Substitutions in a minibinder against a Mycobacteroides DesT protein

The target is the DesT tetracyclin repressor-like C-terminal domain-containing protein from Mycobacteroides.

Target sequence: MTRGLASTDPAVREILDSNRAVVTEHTLKRIVSGTPTPAQRMIARAWVVYIVDMCMAWLTDSIVDRAELRDLLIRSYDALSGVITDIGSA

Starting minibinder, 66 residues: SDREAVRRLLQLAKAKAILYDIFTDDPDNGPFGLFPDPDDRRFLRYLKKNQRRLLRFAIRLRRREQ

Backbone model:
Amino acid sequence: MTRGLASTDPAVREILDSNRAVVTEHTLKRIVSGTPTPAQRMIARAWVVYIVDMCMAWLTDSIVDRAELRDLLIRSYDALSGVITDIGSA
Amino acid sequence: SDREAVRRLLQLAKAKAILYDIFTDDPDNGPFGLFPDPDDRRFLRYLKKNQRRLLRFAIRLRRREQ
Repeated sequence: MTRGLASTDPAVREILDSNRAVVTEHTLKRIVSGTPTPAQRMIARAWVVYIVDMCMAWLTDSIVDRAELRDLLIRSYDALSGVITDIGSA
Repeated sequence: SDREAVRRLLQLAKAKAILYDIFTDDPDNGPFGLFPDPDDRRFLRYLKKNQRRLLRFAIRLRRREQ
């Protein structure tokens, strides 16, 4: 149980959890036409964590410029959309 | 520690600000089509409101560490 932001303040944890859930649901609404499956939800939630972590890493060590960061995030969404669509069409 | 947690919270708030700016900077490449209609604007306002709440809590946490 190490240094996650969840270990600092319950009110902060609630905000972060709510934000992640809202962004995840919005993303699923854009990609999935019906009810998302648990697997689709799991992957979308992980992508929300991923994009935030990408920005965190960039702030710590900006090995690419802002325009390239934007391009990487957009490409990651395109890949995510493909994966979510593929696992939903089984 | 609480000092490390505050630092990470402030960086997280900055990261979210950058992410939201990217999502709103270009309506044509705009974040995956996320913000072109009224429902997307309400969603964007929600995200910005939560960013401000997060910043306020980070400031309060920093004050408790002093």

All structures and effects described here come from computation, and none from experiment.

Is K14L predicted to make a stronger binder, a weaker one, or no difference? Lys14, on the binder's first helix, only grazes the target's Leu59. The prediction is a weaker binder. The variant has no reliable placement on the target, and so faint an original contact does not explain the loss. The starting sequence remains the working design.

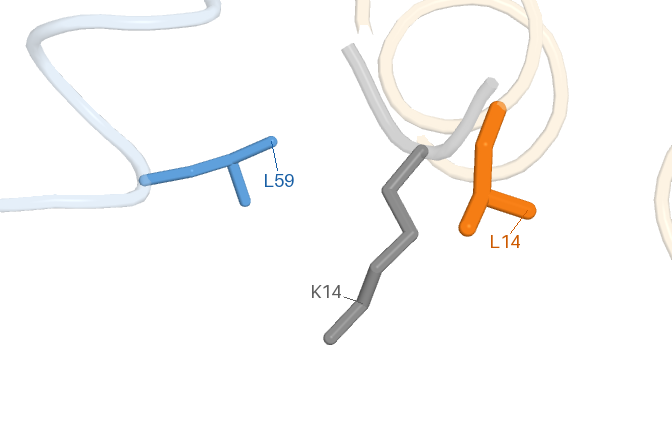
K14L laid onto the earlier design's pose near target Leu59, with the old side chain gray, the new one orange and the target blue. The close-ups each come from a single predicted structure, whose polar contacts are dashed; the description keeps to bonds found in a majority of the models.

What does N29T do to the interaction? Asn29 sits in the binder's loop, just within reach of the target's Arg70. The modelled interaction holds about level. Thr29 brushes target Arg70 and Ile74, probably too lightly to matter, and the substitution is not kept.

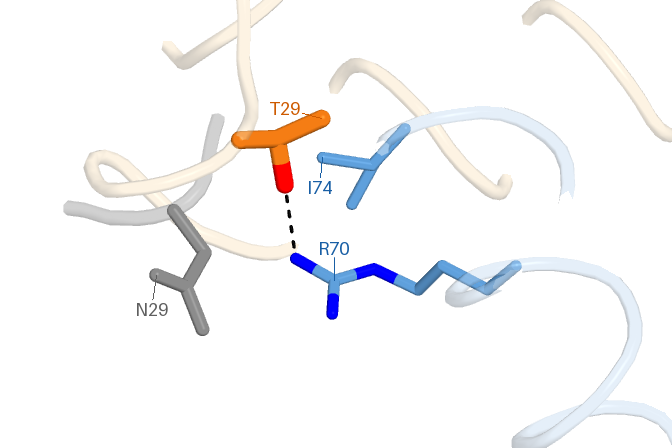
N29T beside target Arg70 and Ile74.

How would A15P with F57L change engagement with the target? The binder's Ala15, in the first helix, rests against target Cys55 and Met56, while its Phe57, in the second, covers target Ala11, Val12 and Ile15. Predicted engagement weakens, and no dependable pose emerges. Proline may disrupt the helix and leucine offers less surface than phenylalanine, but their effects cannot be separated.

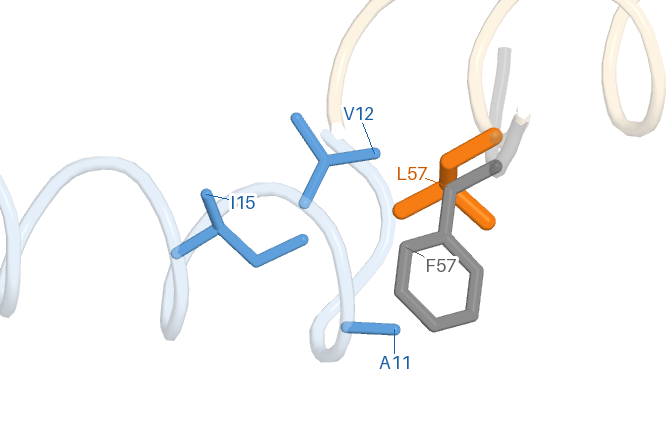
F57L with target Ala11, Val12 and Ile15.

Does a variant with A15V and I22Q gain or lose affinity? On the binder's first helix, Ala15 meets target Cys55 and Met56, and Ile22 leans on target Arg70. It is expected to lose affinity, and its position on the target is uncertain. Branched valine could crowd the alanine's site, or polar glutamine could be a poor replacement for a nonpolar contact.

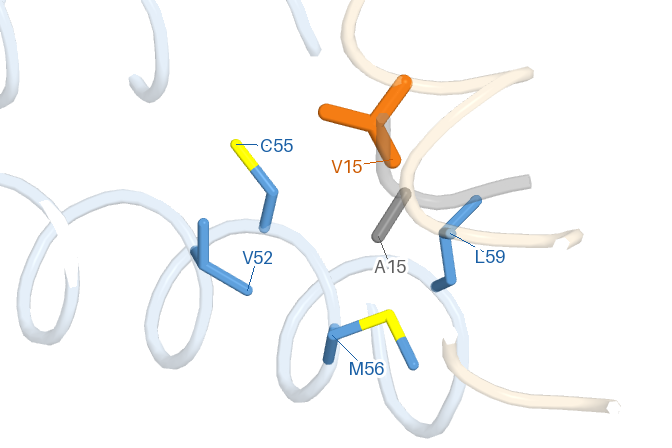
A15V among target Val52, Cys55, Met56 and Leu59.

Where does N29L belong: stronger, weaker or unchanged? It replaces the binder's loop asparagine that skims target Arg70. Predicted binding is essentially unchanged. Leu29 settles against target Ile74, but the binder's Phe32 loses touch with target Trp47 and Tyr77, so gain and loss may cancel. The working design stays as it is.

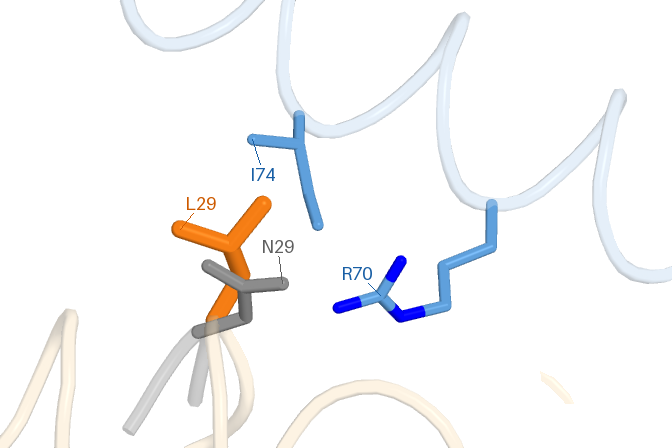
N29L near target Arg70 and Ile74.

What happens to the interaction with I18P and D40E? The binder's Ile18 lies against target Trp58 and Leu59. Its Asp40, on the second helix, hydrogen-bonds to target His26 and forms a salt bridge with target Arg30. The computed interaction loosens, leaving no trustworthy pose. A proline within the first helix is a plausible cause, though the longer acid at position 40 may also contribute.

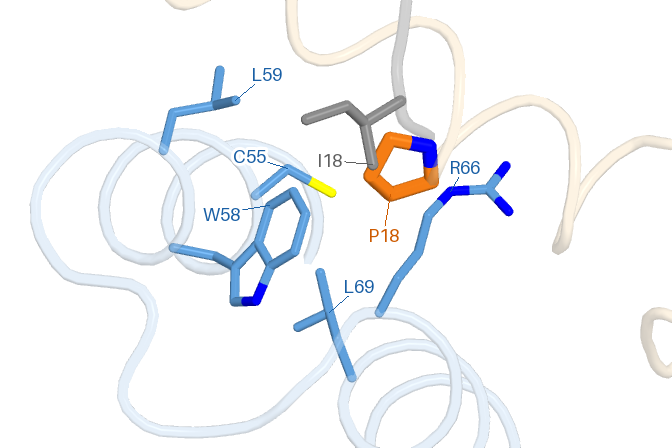
I18P with target Cys55, Trp58, Leu59, Arg66 and Leu69.

How would F43S alter engagement? Phe43, on the binder's second helix, spreads across target Val22, Val23 and His26. Modelled engagement strengthens, and F43S enters the working design. Ser43 hydrogen-bonds to target His26, while the binder's Phe23 reaches target Val23 and its Phe35 meets His26. Binder Asp40 trades target Arg30 for Lys29, and binder Phe57 leaves target Ala11. Removing a large ring may let its neighbours seat better: a residue can be in close contact and still be in the way.

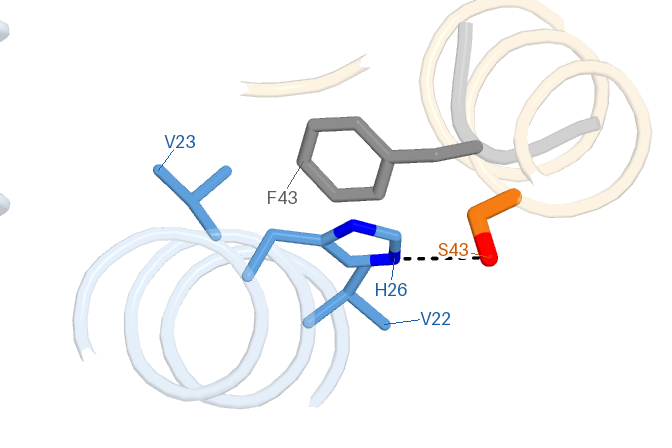
F43S beside target Val22, Val23 and His26.

Is affinity gained or lost with I18L and N50T? Binder Ile18 touches target Trp58 and Leu59, and binder Asn50, on the second helix, contacts target Ile15 and hydrogen-bonds to target Asn19. Predicted affinity rises, and both substitutions carry forward. Leu18 adds target Cys55 to its partners, and Thr50 keeps the Ile15 contact and the hydrogen bond. Binder Ile22 also reaches target Leu69, and binder Asp25 pairs with target Arg66. Leucine's shape may suit this nonpolar patch better, but neither substitution can take the credit alone.

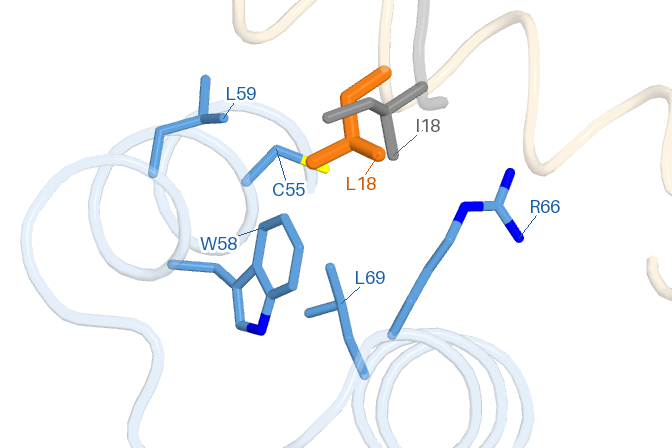
I18L among target Cys55, Trp58, Leu59, Arg66 and Leu69.

Do A15V and F32W give a stronger, weaker or equivalent binder? Binder Ala15 faces target Cys55 and Met56, and Phe32 in the binder's loop nestles among target Trp47, Leu73, Ile74 and Tyr77. The prediction is a much weaker binder, with no reliable pose. Both substitutions add bulk, so either could overfill a snug site.

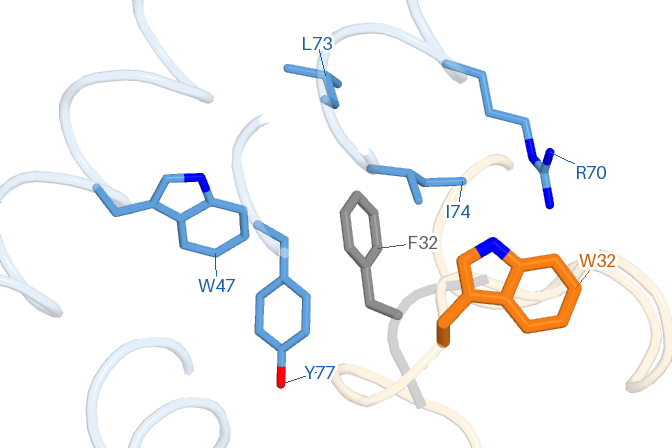
F32W with target Trp47, Arg70, Leu73, Ile74 and Tyr77.

What does F23H do to the interaction? Phe23, on the binder's first helix, presses against target Val23 and Ile51. The modelled interaction loosens sharply. His23 finds no stable partner, and the binder loses its Tyr20 hydrogen bond to target Asn19 and its Asp25 salt bridge to target Arg70. A smaller, more polar ring seems a poor match for those two hydrophobic target side chains.

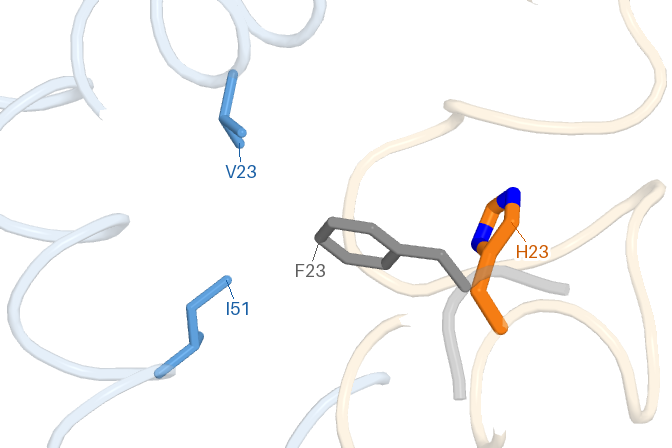
F23H next to target Val23 and Ile51.

How would L19W with D40N affect engagement? The binder's Leu19, on the first helix, fits against target Ile51, Val52 and Cys55, while its Asp40 touches target His26 and pairs with target Lys29. Predicted engagement weakens greatly. Trp19 exchanges target Val52 for Val23, and binder Phe23 shifts from target Val23 and Ile51 to Trp47, Leu73 and Ile74. Asn40 hydrogen-bonds to His26 but has no salt bridge. Crowding by tryptophan and the missing charge could both matter.

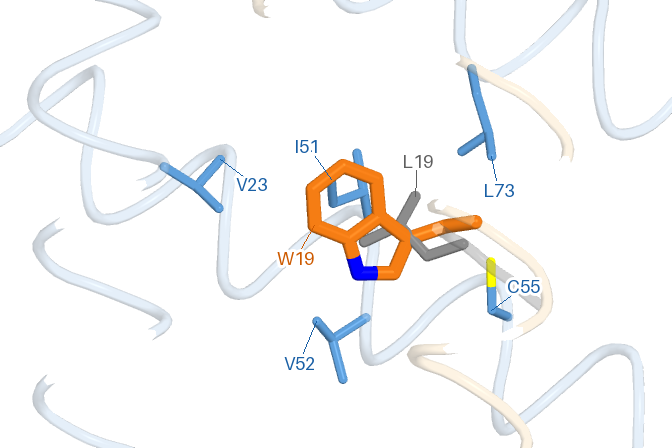
L19W among target Val23, Ile51, Val52, Cys55 and Leu73.

Does L18R with D40N gain or lose affinity against the working design? Binder Leu18 contacts target Cys55, Trp58 and Leu59, and binder Asp40 contacts target His26 and Lys29. The variant loses computed affinity. Arg18 retains only Trp58, and Asn40 again gives up the salt bridge and hydrogen-bonds to His26. Adding charge at a nonpolar patch and removing it beside a lysine are both plausible costs.

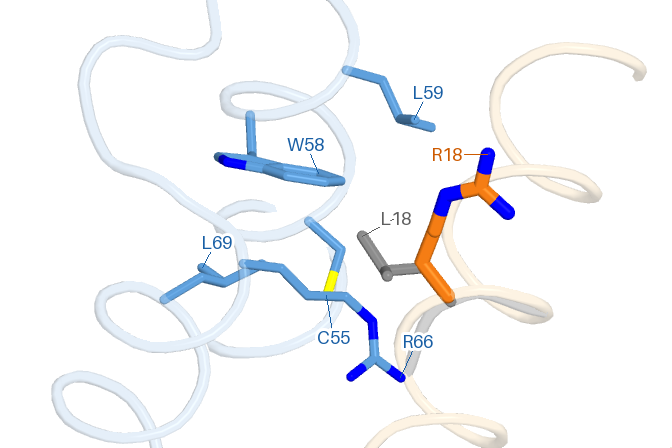
L18R beside target Cys55, Trp58, Leu59, Arg66 and Leu69.

Is the binder stronger, weaker or the same with A5V and L19W? Its Ala5, early in the first helix, sits against target Gly4, and its Leu19 against target Ile51, Val52 and Cys55. It is predicted to be far weaker. Val5 touches target Thr8 instead, and Trp19 again reaches target Val23 as binder Phe23 loses it. The repetition casts suspicion on tryptophan, although neither variant tests it alone.

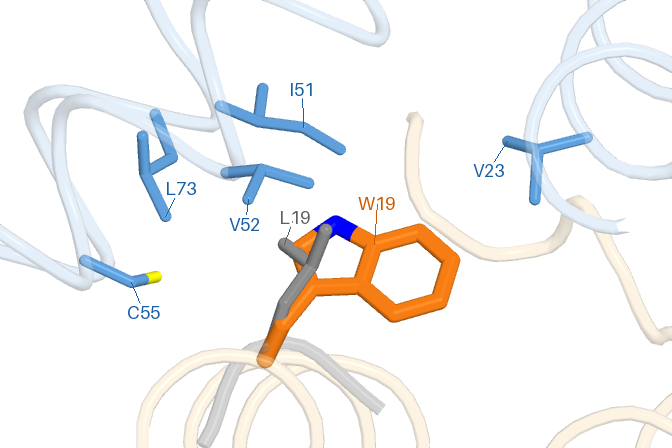
L19W with target Val23, Ile51, Val52, Cys55 and Leu73.

What becomes of the interaction with K16N? Lys16, on the binder's first helix, has only glancing contact with target Leu16, Asn19 and Val52. The predicted interaction becomes much looser. Asn16 skims just Asn19, and the binder's Tyr20, Phe23 and Asp25 lose contacts with target Asn19, Val23 and Arg70, respectively. The lysine's own contacts hardly explain this. Asparagine is less suited to helices and may unsettle this stretch.

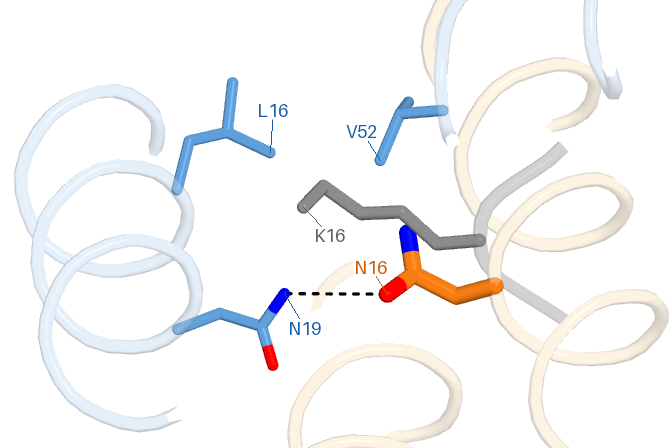
K16N near target Leu16, Asn19 and Val52.

How would Y46L change engagement? Tyr46, on the binder's second helix, hydrogen-bonds to target Ser18 and lies against target Val22. Modelled engagement falls steeply. Leu46 makes no lasting contact, and binder Thr50 loses its hydrogen bond to target Asn19, although binder Lys16 gains one. The site appears to need tyrosine's reach, its hydroxyl or both.

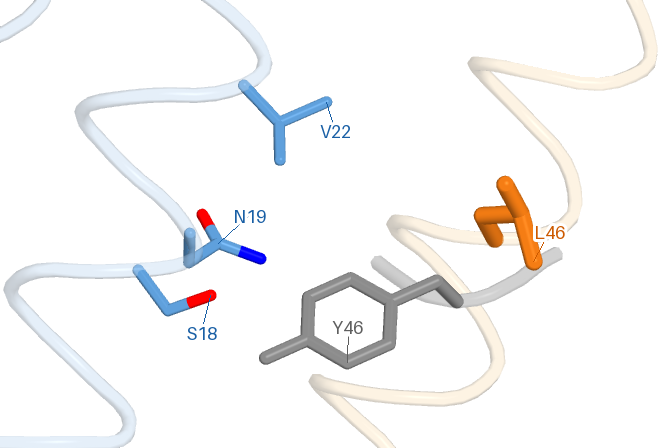
Y46L beside target Ser18, Asn19 and Val22.

Does D39E raise or lower affinity? Asp39, on the binder's second helix, has no consistent contact with the target. Predicted affinity rises, and D39E joins the working design. Glu39 has no steady partner either, but salt bridges appear from binder Asp21 to target Arg66 and from binder Asp26 to target Arg70. The effect looks indirect, perhaps because glutamate favors a helix more than aspartate does.

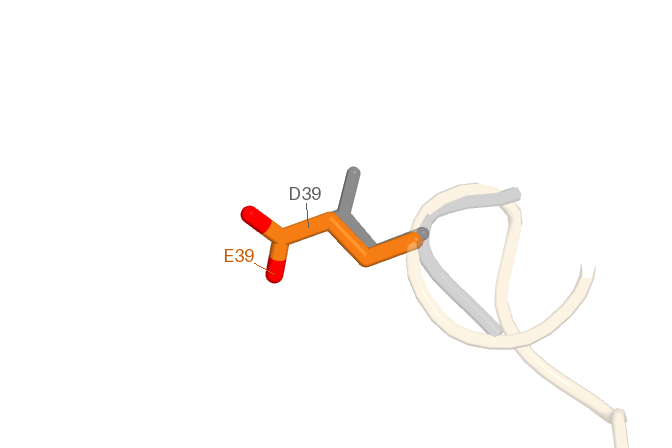
D39E, with no target residue close enough to be drawn.

Should L19Y count as stronger, weaker or unchanged? In the working design, Leu19 rests on target Ile51 and Cys55. The prediction is a far weaker binder. Tyr19 keeps Ile51 but swaps Cys55 for target Val52. Binder Phe23 loses target Val23, and binder Asp21 loses its bridge to target Arg66. Together with the tryptophan variants, this suggests that large aromatic rings fit poorly here.

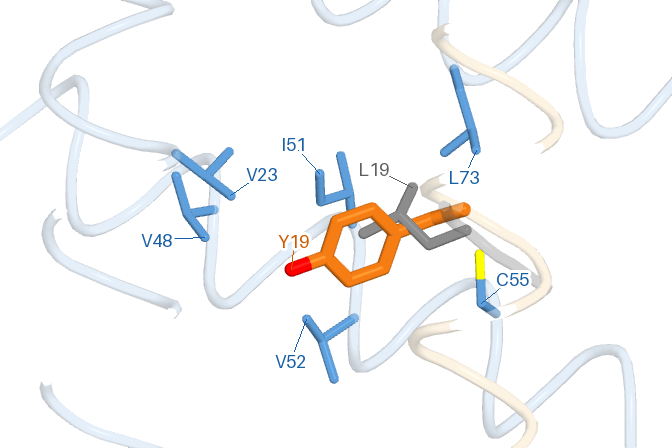
L19Y among target Val23, Val48, Ile51, Val52, Cys55 and Leu73.

What does D40N do to the interaction on its own? Binder Asp40 touches target His26 and forms a salt bridge with target Lys29. The computed interaction loosens. Asn40 gains a hydrogen bond to His26 but loses the bridge, while binder Asp25 parts from target Arg70 and binder Phe32 from target Ile74. A neutral hydrogen bond apparently cannot replace the charge pair.

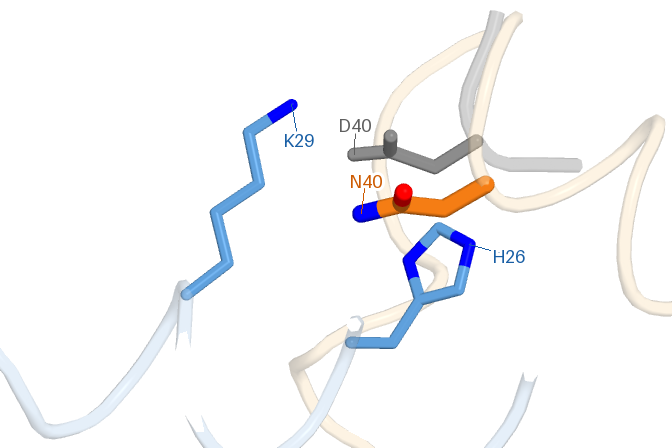
D40N next to target His26 and Lys29.

The best design overall carries I18L, D39E, F43S and N50T. It is predicted to bind far better than the start, with a confidently modelled interface.

Final sequence: SDREAVRRLLQLAKAKALLYDIFTDDPDNGPFGLFPDPEDRRSLRYLKKTQRRLLRFAIRLRRREQ

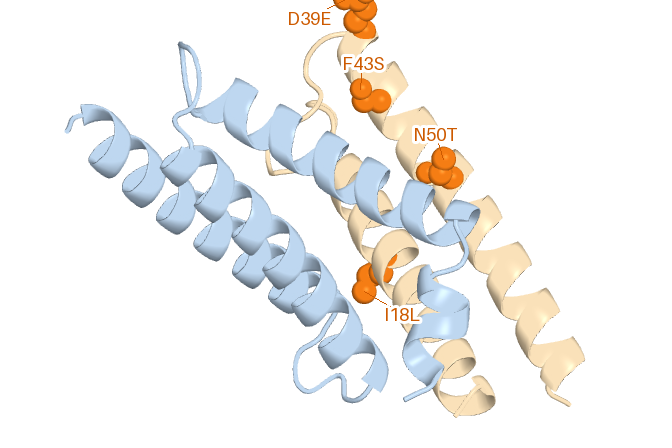
The final complex, with the target pale blue, the binder pale orange and the side chains that differ from the start as orange spheres.

Against this target, the predictions favor a closely sized hydrophobic face on the binder's first helix. That means Ala15 against target Cys55 and Met56, Leu18 against target Cys55, Trp58 and Leu59, Leu19 against target Ile51 and Cys55, and Phe23 against target Val23 and Ile51. The binder's loop extends this face with Phe32 on target Leu73, Ile74 and Tyr77. The evidence is clearest at binder positions 19 and 23, since 15, 18 and 32 change only in paired substitutions.

Around that face, the predictions favor polar partners. The binder's Asp21, Asp25 and Asp26 meet target Arg66 and Arg70, and its Asp40 meets target Lys29. On the binder's second helix, small Ser43, long Tyr46 and Thr50 hydrogen-bond to target His26, Ser18 and Asn19, respectively. Binder Lys14, Lys16 and Glu39 are worth keeping despite little direct contact, while position 29 tolerates threonine or leucine.

The predictions argue against large aromatics at binder positions 19 and 43, histidine at 23, leucine at 46 and removing the charge at 40. More tentatively, they also disfavor proline in the first helix, arginine at 18 and added bulk at 15 or 32.